Designing a nanobody against a Bacillales zinc-binding protein

How can a binder grip a surface where charged and polar side chains lie among aromatic rings? Polar groups that give up water need new hydrogen-bond partners, while rings need close packing. The target, a zinc-binding protein from Bacillales, poses this problem across its helices, strand and loops.

Target sequence: MNRTKLPIVYSCSGCSSAAQTANMIAVKMDRENVAEMSCIAGVGGDVKPLVKMAKSGREIIAIDGCMLSCCKSSLSRHEVKPKHHFVLSDFNIPKLMGKDPNPELFSNAYSQILEQTRISN

Starting nanobody: QVQLQESGGGLVQPGGSLRLSCAASGFTSSFTTASWVRQAPGEGREWVSFINRSGSRIYYADSVKGRFTIARDNVKNTLYLLMDSLKSDDTAVYYCAKLPTDEDGTARMYWGQGTQVTVSS

Co-folded model of the target and the binder:
């Protein structure tokens, strides 16, 4: 399967339940071949091959756990604007420190994000 | 300026029916999903159903499949939830929610005020 035609998905990397839910959604999109997950830390750290991938012209999906929007901000450093950006705190997904994601909230957020990104395609 | 207004809640006997409505105004961006979410006393919010813009993709929670029907009227800009065969477990505040995208590509969830549905014997 040629994955270079898929959108690229980035997630924030925080430890809260909301940030970990963002990461889980991105991983699931990658494993189901809905998107190709790439490394937001490389983009934020200006790692050349990862910045080049972000600037490739492929559609970008960015998933942040909260309003600080670290994932979106990292992309903005390189003038990359995501086609789709989601902030999970708006999905009634709590930002709980020291807690794992809630599986039911994860499944619902995943379904909502999947439907939202399909309309663009 | 963005407004979601639910109506149609009330008190019904078990086995009864209700139709909930949600009128939307002030949205200037494309909507791809619209949802009904309920919250029973002392519990978290439960996603009941969602529908994409065209109506071609619909989700129902297992607890309501076969009893509830989601529909949208794009002429009236209104979302509906037809609830049949109501049970005491369906007692909750029902919220309408929409996921508009701003000009930066960020999808934020907007919530209505909710309408109370009470099913009592």
């Amino acid at each position: 399967m040629n994955r270079t035609k898929l959108p690229i998905v980035y997630s924030c990397s925080g430890c809260s339940s909301a940030a970990q839910t963002a990461n889980m959604i991105a991983v699931k999109m990658d494993r189901e071949n809905v998107a190709e997950m790439s490394c937001i830390a490389g983009v934020g750290g200006d790692v050349k091959p990862l910045v080049k991938m972000a600037k490739s012209g492929r559609e970008i999906i960015a998933i942040d756990g909260c309003m600080l929007s670290c994932c979106k901000s990292s992309l903005s450093r390189h003038e990359v604007k995501p086609k789709h950006h989601f902030v999970l705190s708006d999905f009634n997904i709590p930002k709980l420190m020291g807690k794992d994601p809630n599986p039911e909230l994860f499944s619902n957020a995943y379904s909502q994000i999947l439907e939202q990104t399909r309309i663009s395609n | 300026q963005v407004q979601l207004q639910e109506s149609g809640g009330g008190l019904v006997q078990p086995g009864g029916s209700l139709r909930l409505s949600c009128a939307a105004s002030g949205f200037t961006s494309s909507f791809t999903t619209a949802s009904w979410v309920r919250q029973a006393p002392g519990e978290g919010r439960e996603w009941v159903s969602f529908i994409n813009r065209s109506g071609s993709r619909i989700y129902y929670a297992d607890s309501v499949k076969g009893r509830f029907t989601i529909a949208r009227d794009n002429v009236k800009n209104t979302l509906y939830l037809l609830m049949d065969s109501l049970k005491s477990d369906d007692t909750a505040v029902y919220y309408c929610a929409k996921l508009p995208t701003d000009e930066d590509g960020t999808a934020r969830m907007y919530w209505g005020q909710g309408t109370q549905v009470t099913v009592s014997s």

All structures here are computed, and each mutation's effect is inferred from a model's assessment of the interface rather than measured. Each variant is built on the running best, initially the starting nanobody. Residues belong to the binder unless marked as the target's, and numbering is sequential along each chain.

1. Problem: What do T32I in CDR1 and G105Q in CDR3 do? Solution: The variant is predicted to bind worse. Thr32 grazes target Gln116 and Ile119, while Gly105 makes a backbone-to-backbone hydrogen bond with target His85. Glutamine may suit that pairing less well, but the variant has no reliable pose to inspect.

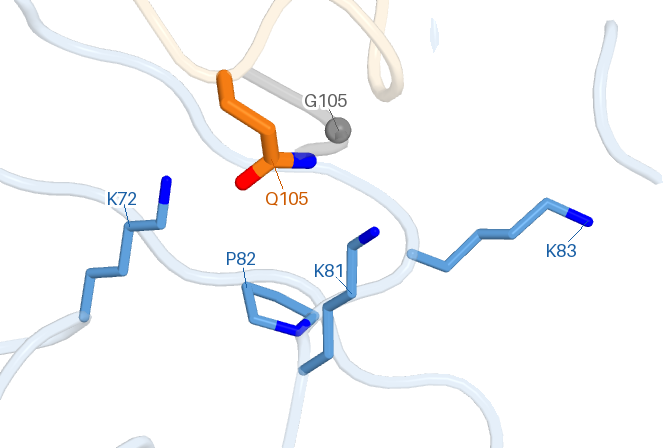
G105Q overlaid on the earlier pose near target Lys72, Lys81 and Lys83, with the old residue gray, the new orange and the target's blue. Only one of the repeated predictions is pictured each time, with dashes for its possible hydrogen bonds; a bond that most other predictions lack is treated as absent in the text.

2. Problem: How do R53L in CDR2 and L99F in CDR3 fare? Solution: Predicted binding is worse. Arg53 only brushes target Ile119, whereas Leu99 nestles against target Phe91 and Gln116, its backbone hydrogen-bonding to the latter. A rigid ring might crowd this spot, though the new contacts are uncertain.

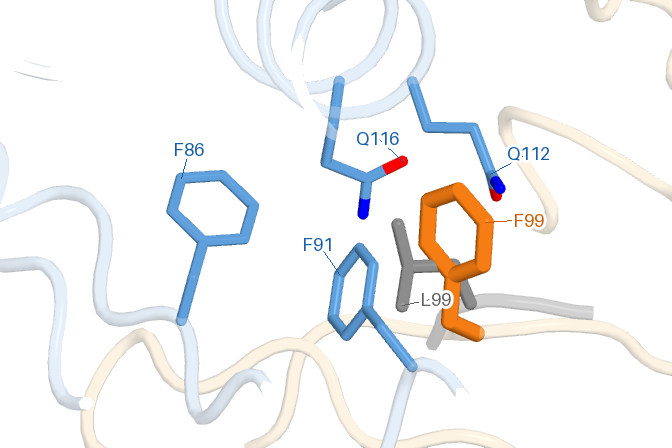
L99F beside target Phe86, Phe91, Gln112 and Gln116.

3. Problem: What follows from T32H in CDR1 with D104W and T106F in CDR3? Solution: This nanobody is expected to bind worse, and cannot be placed confidently. Asp104 forms a salt bridge with target Lys81, and Thr106 hydrogen-bonds to target Lys72 and His85. The aromatic replacements remove a charge and a hydroxyl that probably suit this lysine-rich patch.

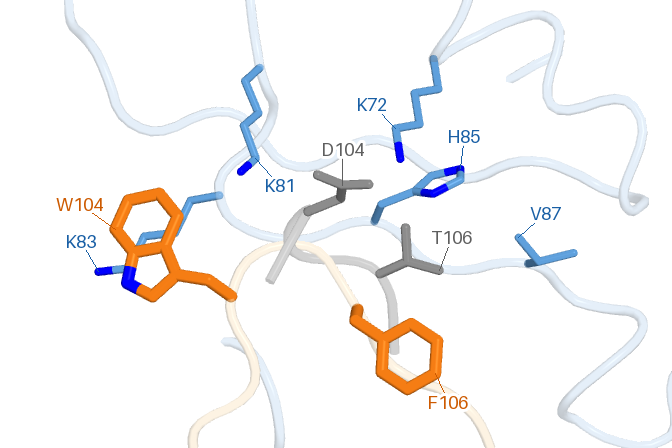
T106F and D104W near target Lys72, Lys81 and His85.

4. Problem: What about R53S in CDR2 with D102E and E103D in CDR3? Solution: The prediction is worse binding, without a dependable pose. Arg53 is marginal, Asp102 has no steady partner, and Glu103 bonds to target Lys81 through its backbone. Both acidic positions keep their charge, so the contacts offer no clear explanation.

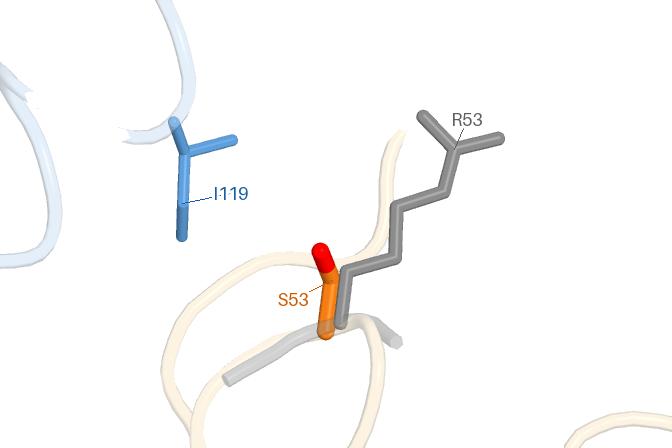
R53S beside target Ile119.

5. Problem: How does the nanobody respond to S35A in CDR1 and R108K in CDR3? Solution: It is predicted to bind worse. Ser35 hydrogen-bonds to target Gln112, while Arg108 just reaches target Asp90. Losing the serine hydroxyl is a plausible cause, but the pose is unresolved and neither mutation is tested alone.

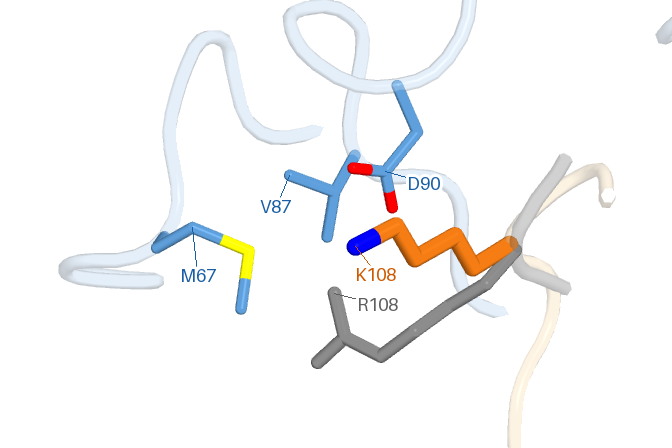
R108K overlaid on the earlier pose near target Met67, Val87 and Asp90.

6. Problem: What happens with R57K in CDR2 plus G105E and A107G in CDR3? Solution: Modelled binding is worse, and the placement uncertain. Arg57 forms a salt bridge with target Glu115. Gly105 and Ala107 pair with the backbone of target His85, and Ala107 rests against target Phe86. Shortening the basic side chain or removing alanine's methyl could loosen these contacts.

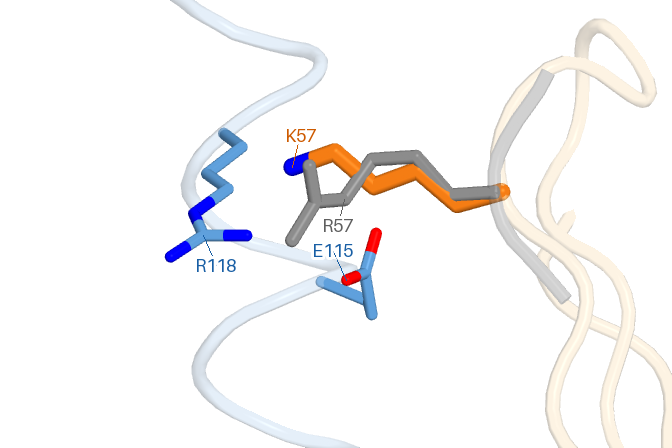
R57K overlaid on the earlier pose near target Glu115 and Arg118.

7. Problem: What do T32S in CDR1 and M109H in CDR3 do? Solution: The variant is predicted to bind far better and becomes the running best. Position 32 stays peripheral. His109 keeps methionine's packing against target Asp90 and Phe91, and adds hydrogen bonds to target Gln112 and Asp90, with backbone atoms also taking part. A ring that both packs and satisfies polar neighbors probably explains the gain, although Ser32 may contribute.

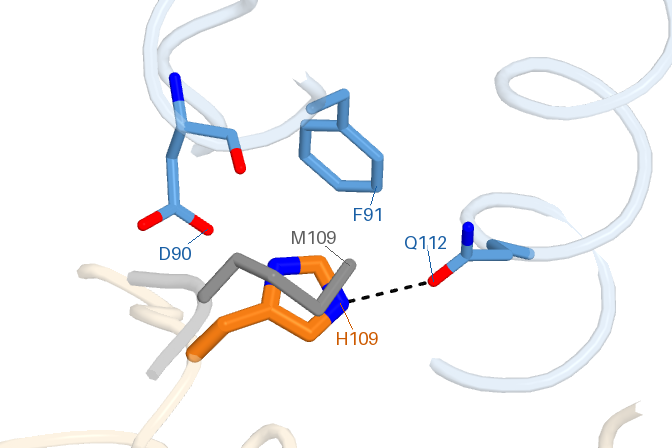
M109H among target Asp90, Phe91 and Gln112.

8. Problem: How do S30Q and T33F in CDR1 fare with G105Y in CDR3? Solution: Predicted binding is far worse, with no trustworthy pose. Ser30 has no steady contact, and Thr33 now only skims target Glu115 and Gln116. Bulky rings may crowd that helix or disturb the backbone bond between Gly105 and target His85.

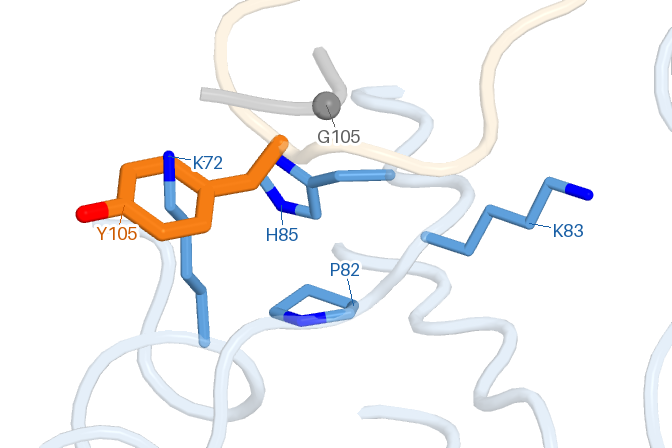
G105Y overlaid on the earlier pose near target Lys72, Lys83 and His85.

9. Problem: What comes of S32G in CDR1 and G105P in CDR3? Solution: The variant is expected to bind much worse. Ser32 scarcely meets target Gln116, but Gly105 pairs with target His85. Proline restricts the backbone and lacks an amide hydrogen, so it may break that pairing, though no reliable pose confirms this.

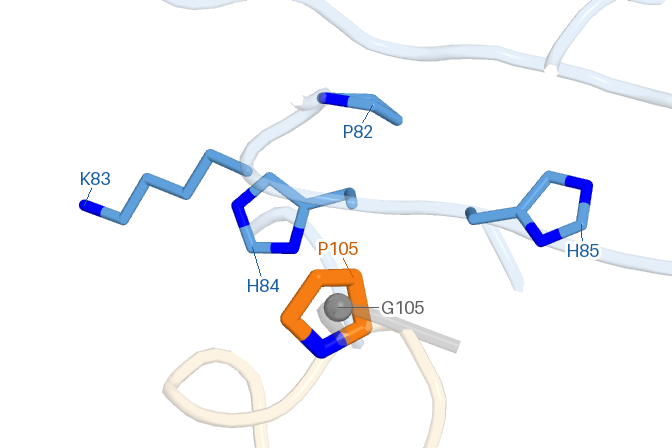
G105P overlaid on the earlier pose near target Pro82, Lys83, His84 and His85.

10. Problem: What is the effect of R57Y in CDR2 with H109K in CDR3? Solution: Far worse binding is predicted, and the new contacts are unclear. Tyrosine cannot replace Arg57's salt bridge to target Glu115. Flexible lysine is also unlikely to reproduce His109's compact network with target Asp90 and Gln112.

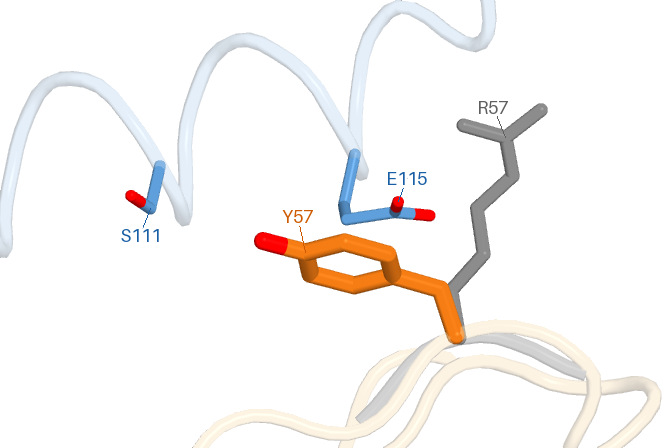
R57Y overlaid on the earlier pose near target Ser111 and Glu115.

11. Problem: What if CDR3 takes E103D and H109M? Solution: The nanobody is predicted to bind far worse and lacks a convincing pose. Glu103 bonds to target Lys81 through its backbone, as aspartate could in principle. Restoring methionine removes the ring's hydrogen-bonding atoms beside target Asp90 and Gln112, which seems the likelier cause.

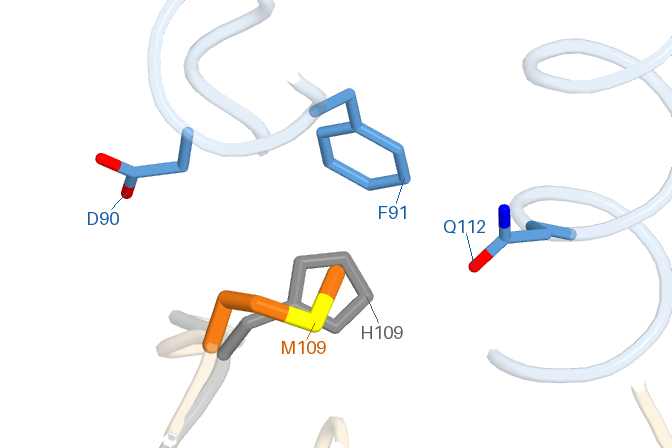
H109M among target Asp90, Phe91 and Gln112.

12. Problem: How do S35L, F50R and D104Y, one in each CDR, fare? Solution: Computed binding is much worse, with the pose in doubt. Ser35 and Asp104 make only glancing contacts in the running best, but Phe50 lies against target Ser111, Gln112 and Glu115. Arginine may cover this helix less well, and leucine could crowd target Gln112.

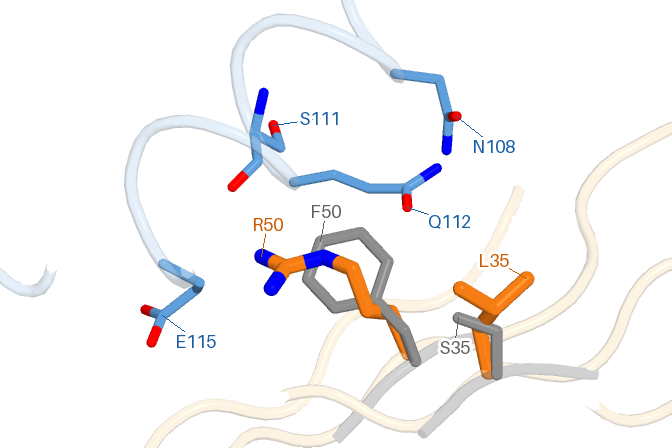
F50R and S35L overlaid on the earlier pose near target Ser111, Gln112 and Glu115.

13. Problem: What about T33A in CDR1 with D104R in CDR3? Solution: This variant is predicted to bind far worse. Thr33 brushes target Glu115 and Gln116, and Asp104 grazes target Lys72, Lys81 and Pro82. Such light contacts explain little and no firm pose emerges, though the lysines might repel arginine.

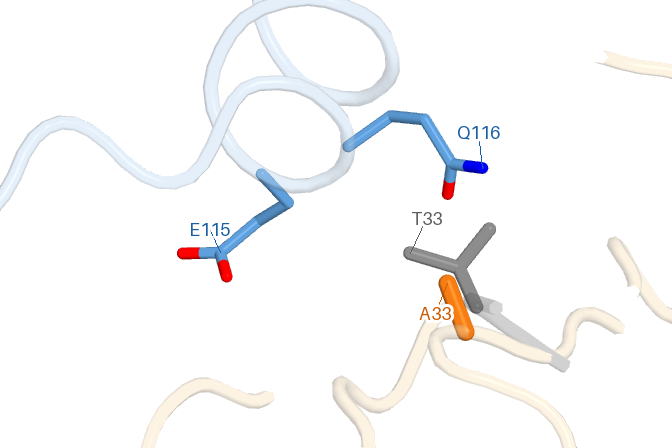
T33A overlaid on the earlier pose near target Glu115 and Gln116.

14. Problem: What follows from S32G in CDR1 and A107S in CDR3? Solution: Predicted binding is worse, and the pose shifts. Gly32 has no steady contact, and Ser107 loses alanine's backbone bond to target His85 and its packing against target Phe86. Framework Trp47 and CDR2 Phe50 also lose some helix packing. New contacts, including a salt bridge from Arg45 to target Asp90, apparently fail to compensate.

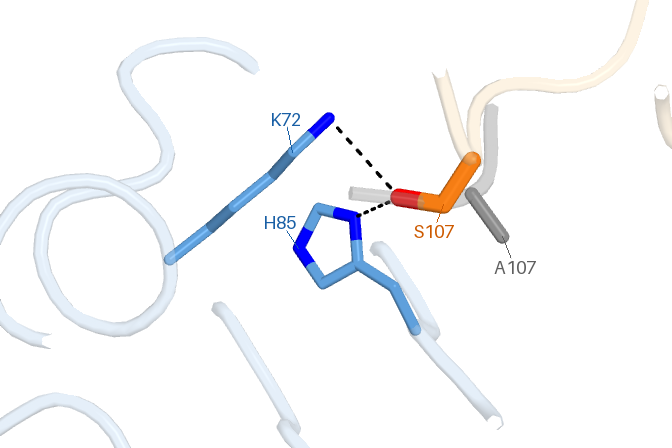
A107S near target Lys72 and His85, with the old binder overlaid on the new pose.

15. Problem: What do F50Q and N52K in CDR2 do alongside R108K in CDR3? Solution: The model predicts far worse binding and cannot place the variant reliably. Asn52 and Arg108 touch the target only lightly, so losing Phe50's ring against target Ser111, Gln112 and Glu115 is the leading suspect.

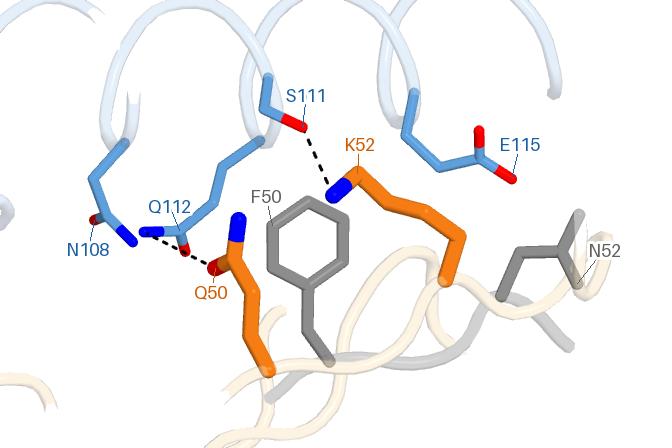
F50Q and N52K near target Asn108, Ser111, Gln112 and Glu115.

16. Problem: What happens with F31Y in CDR1 plus P100V and E103D in CDR3? Solution: The variant is predicted to bind better and becomes the running best. Tyr31 gains a faint contact with target Ile119, while Val100 loses proline's light touch on target Gln116. The backbone bonds from position 103 to target Lys81 and from Leu99 to target Gln116 disappear. These contacts do not explain the gain, and no single mutation can be credited.

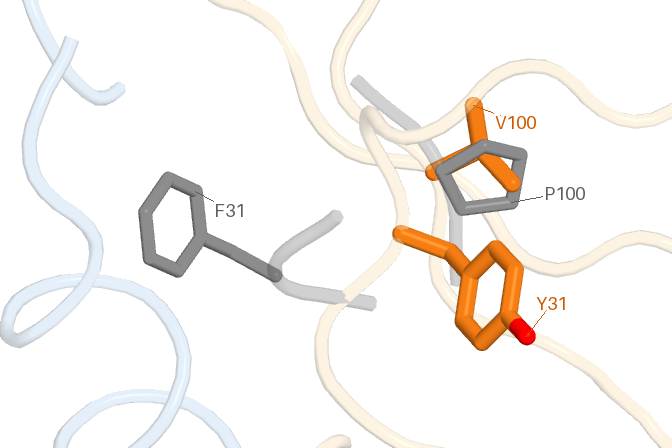
F31Y and P100V, with the old binder overlaid on the new pose and no target residue close enough to draw.

17. Problem: How do F50S and Y59H in CDR2 fare with R108K in CDR3? Solution: Binding is expected to be far worse, with no settled pose. Tyr59 has no steady contact and Arg108 merely skims target Asp90. Serine probably leaves a gap where Phe50 covers target Ser111 and Gln112, although R108K also accompanies earlier losses.

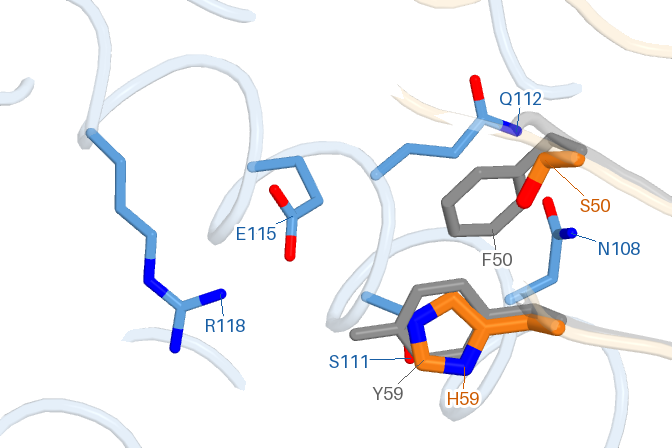
Y59H and F50S overlaid on the earlier pose near target Ser111, Gln112 and Glu115.

The overall best is variant 16, carrying F31Y, T32S, P100V, E103D and M109H. It is predicted to bind far better than the starting nanobody, with moderate confidence in the modelled interface.

Final sequence: QVQLQESGGGLVQPGGSLRLSCAASGFTSSYSTASWVRQAPGEGREWVSFINRSGSRIYYADSVKGRFTIARDNVKNTLYLLMDSLKSDDTAVYYCAKLVTDDDGTARHYWGQGTQVTVSS

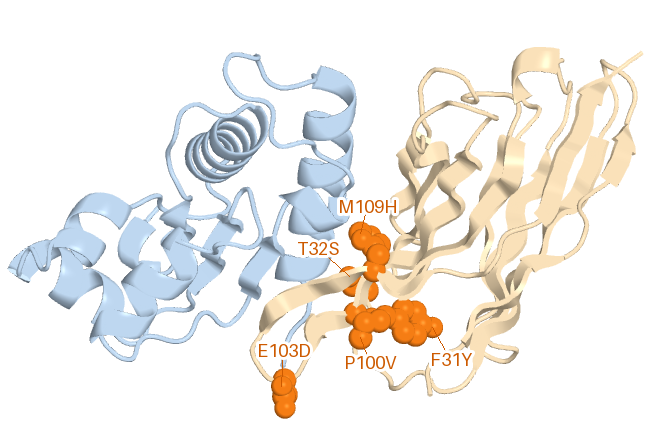
The final complex, with the target pale blue, the binder pale orange and side chains that differ from the start as orange spheres.

What does this target want from a binder? The predictions favor a CDR3 that pairs with the backbone of target His85 through small Gly105 and Ala107, with polar Thr106 and acidic Asp104 meeting target Lys72. They favor histidine at 109 for both packing and hydrogen bonding around target Asp90, Phe91 and Gln112, while Leu99 and Thr101 engage target Gln116. Along that helix, the favored design keeps aromatic Trp47 and Phe50, with Thr33, Asn52 and positively charged Arg57 around target Glu115.

Because mutations always come in groups here, the cautions are inferences. The predictions disfavor replacing Gly105, Ala107 or His109, removing the ring at 50, and putting bulky or positive side chains at 104, beside the target's lysines.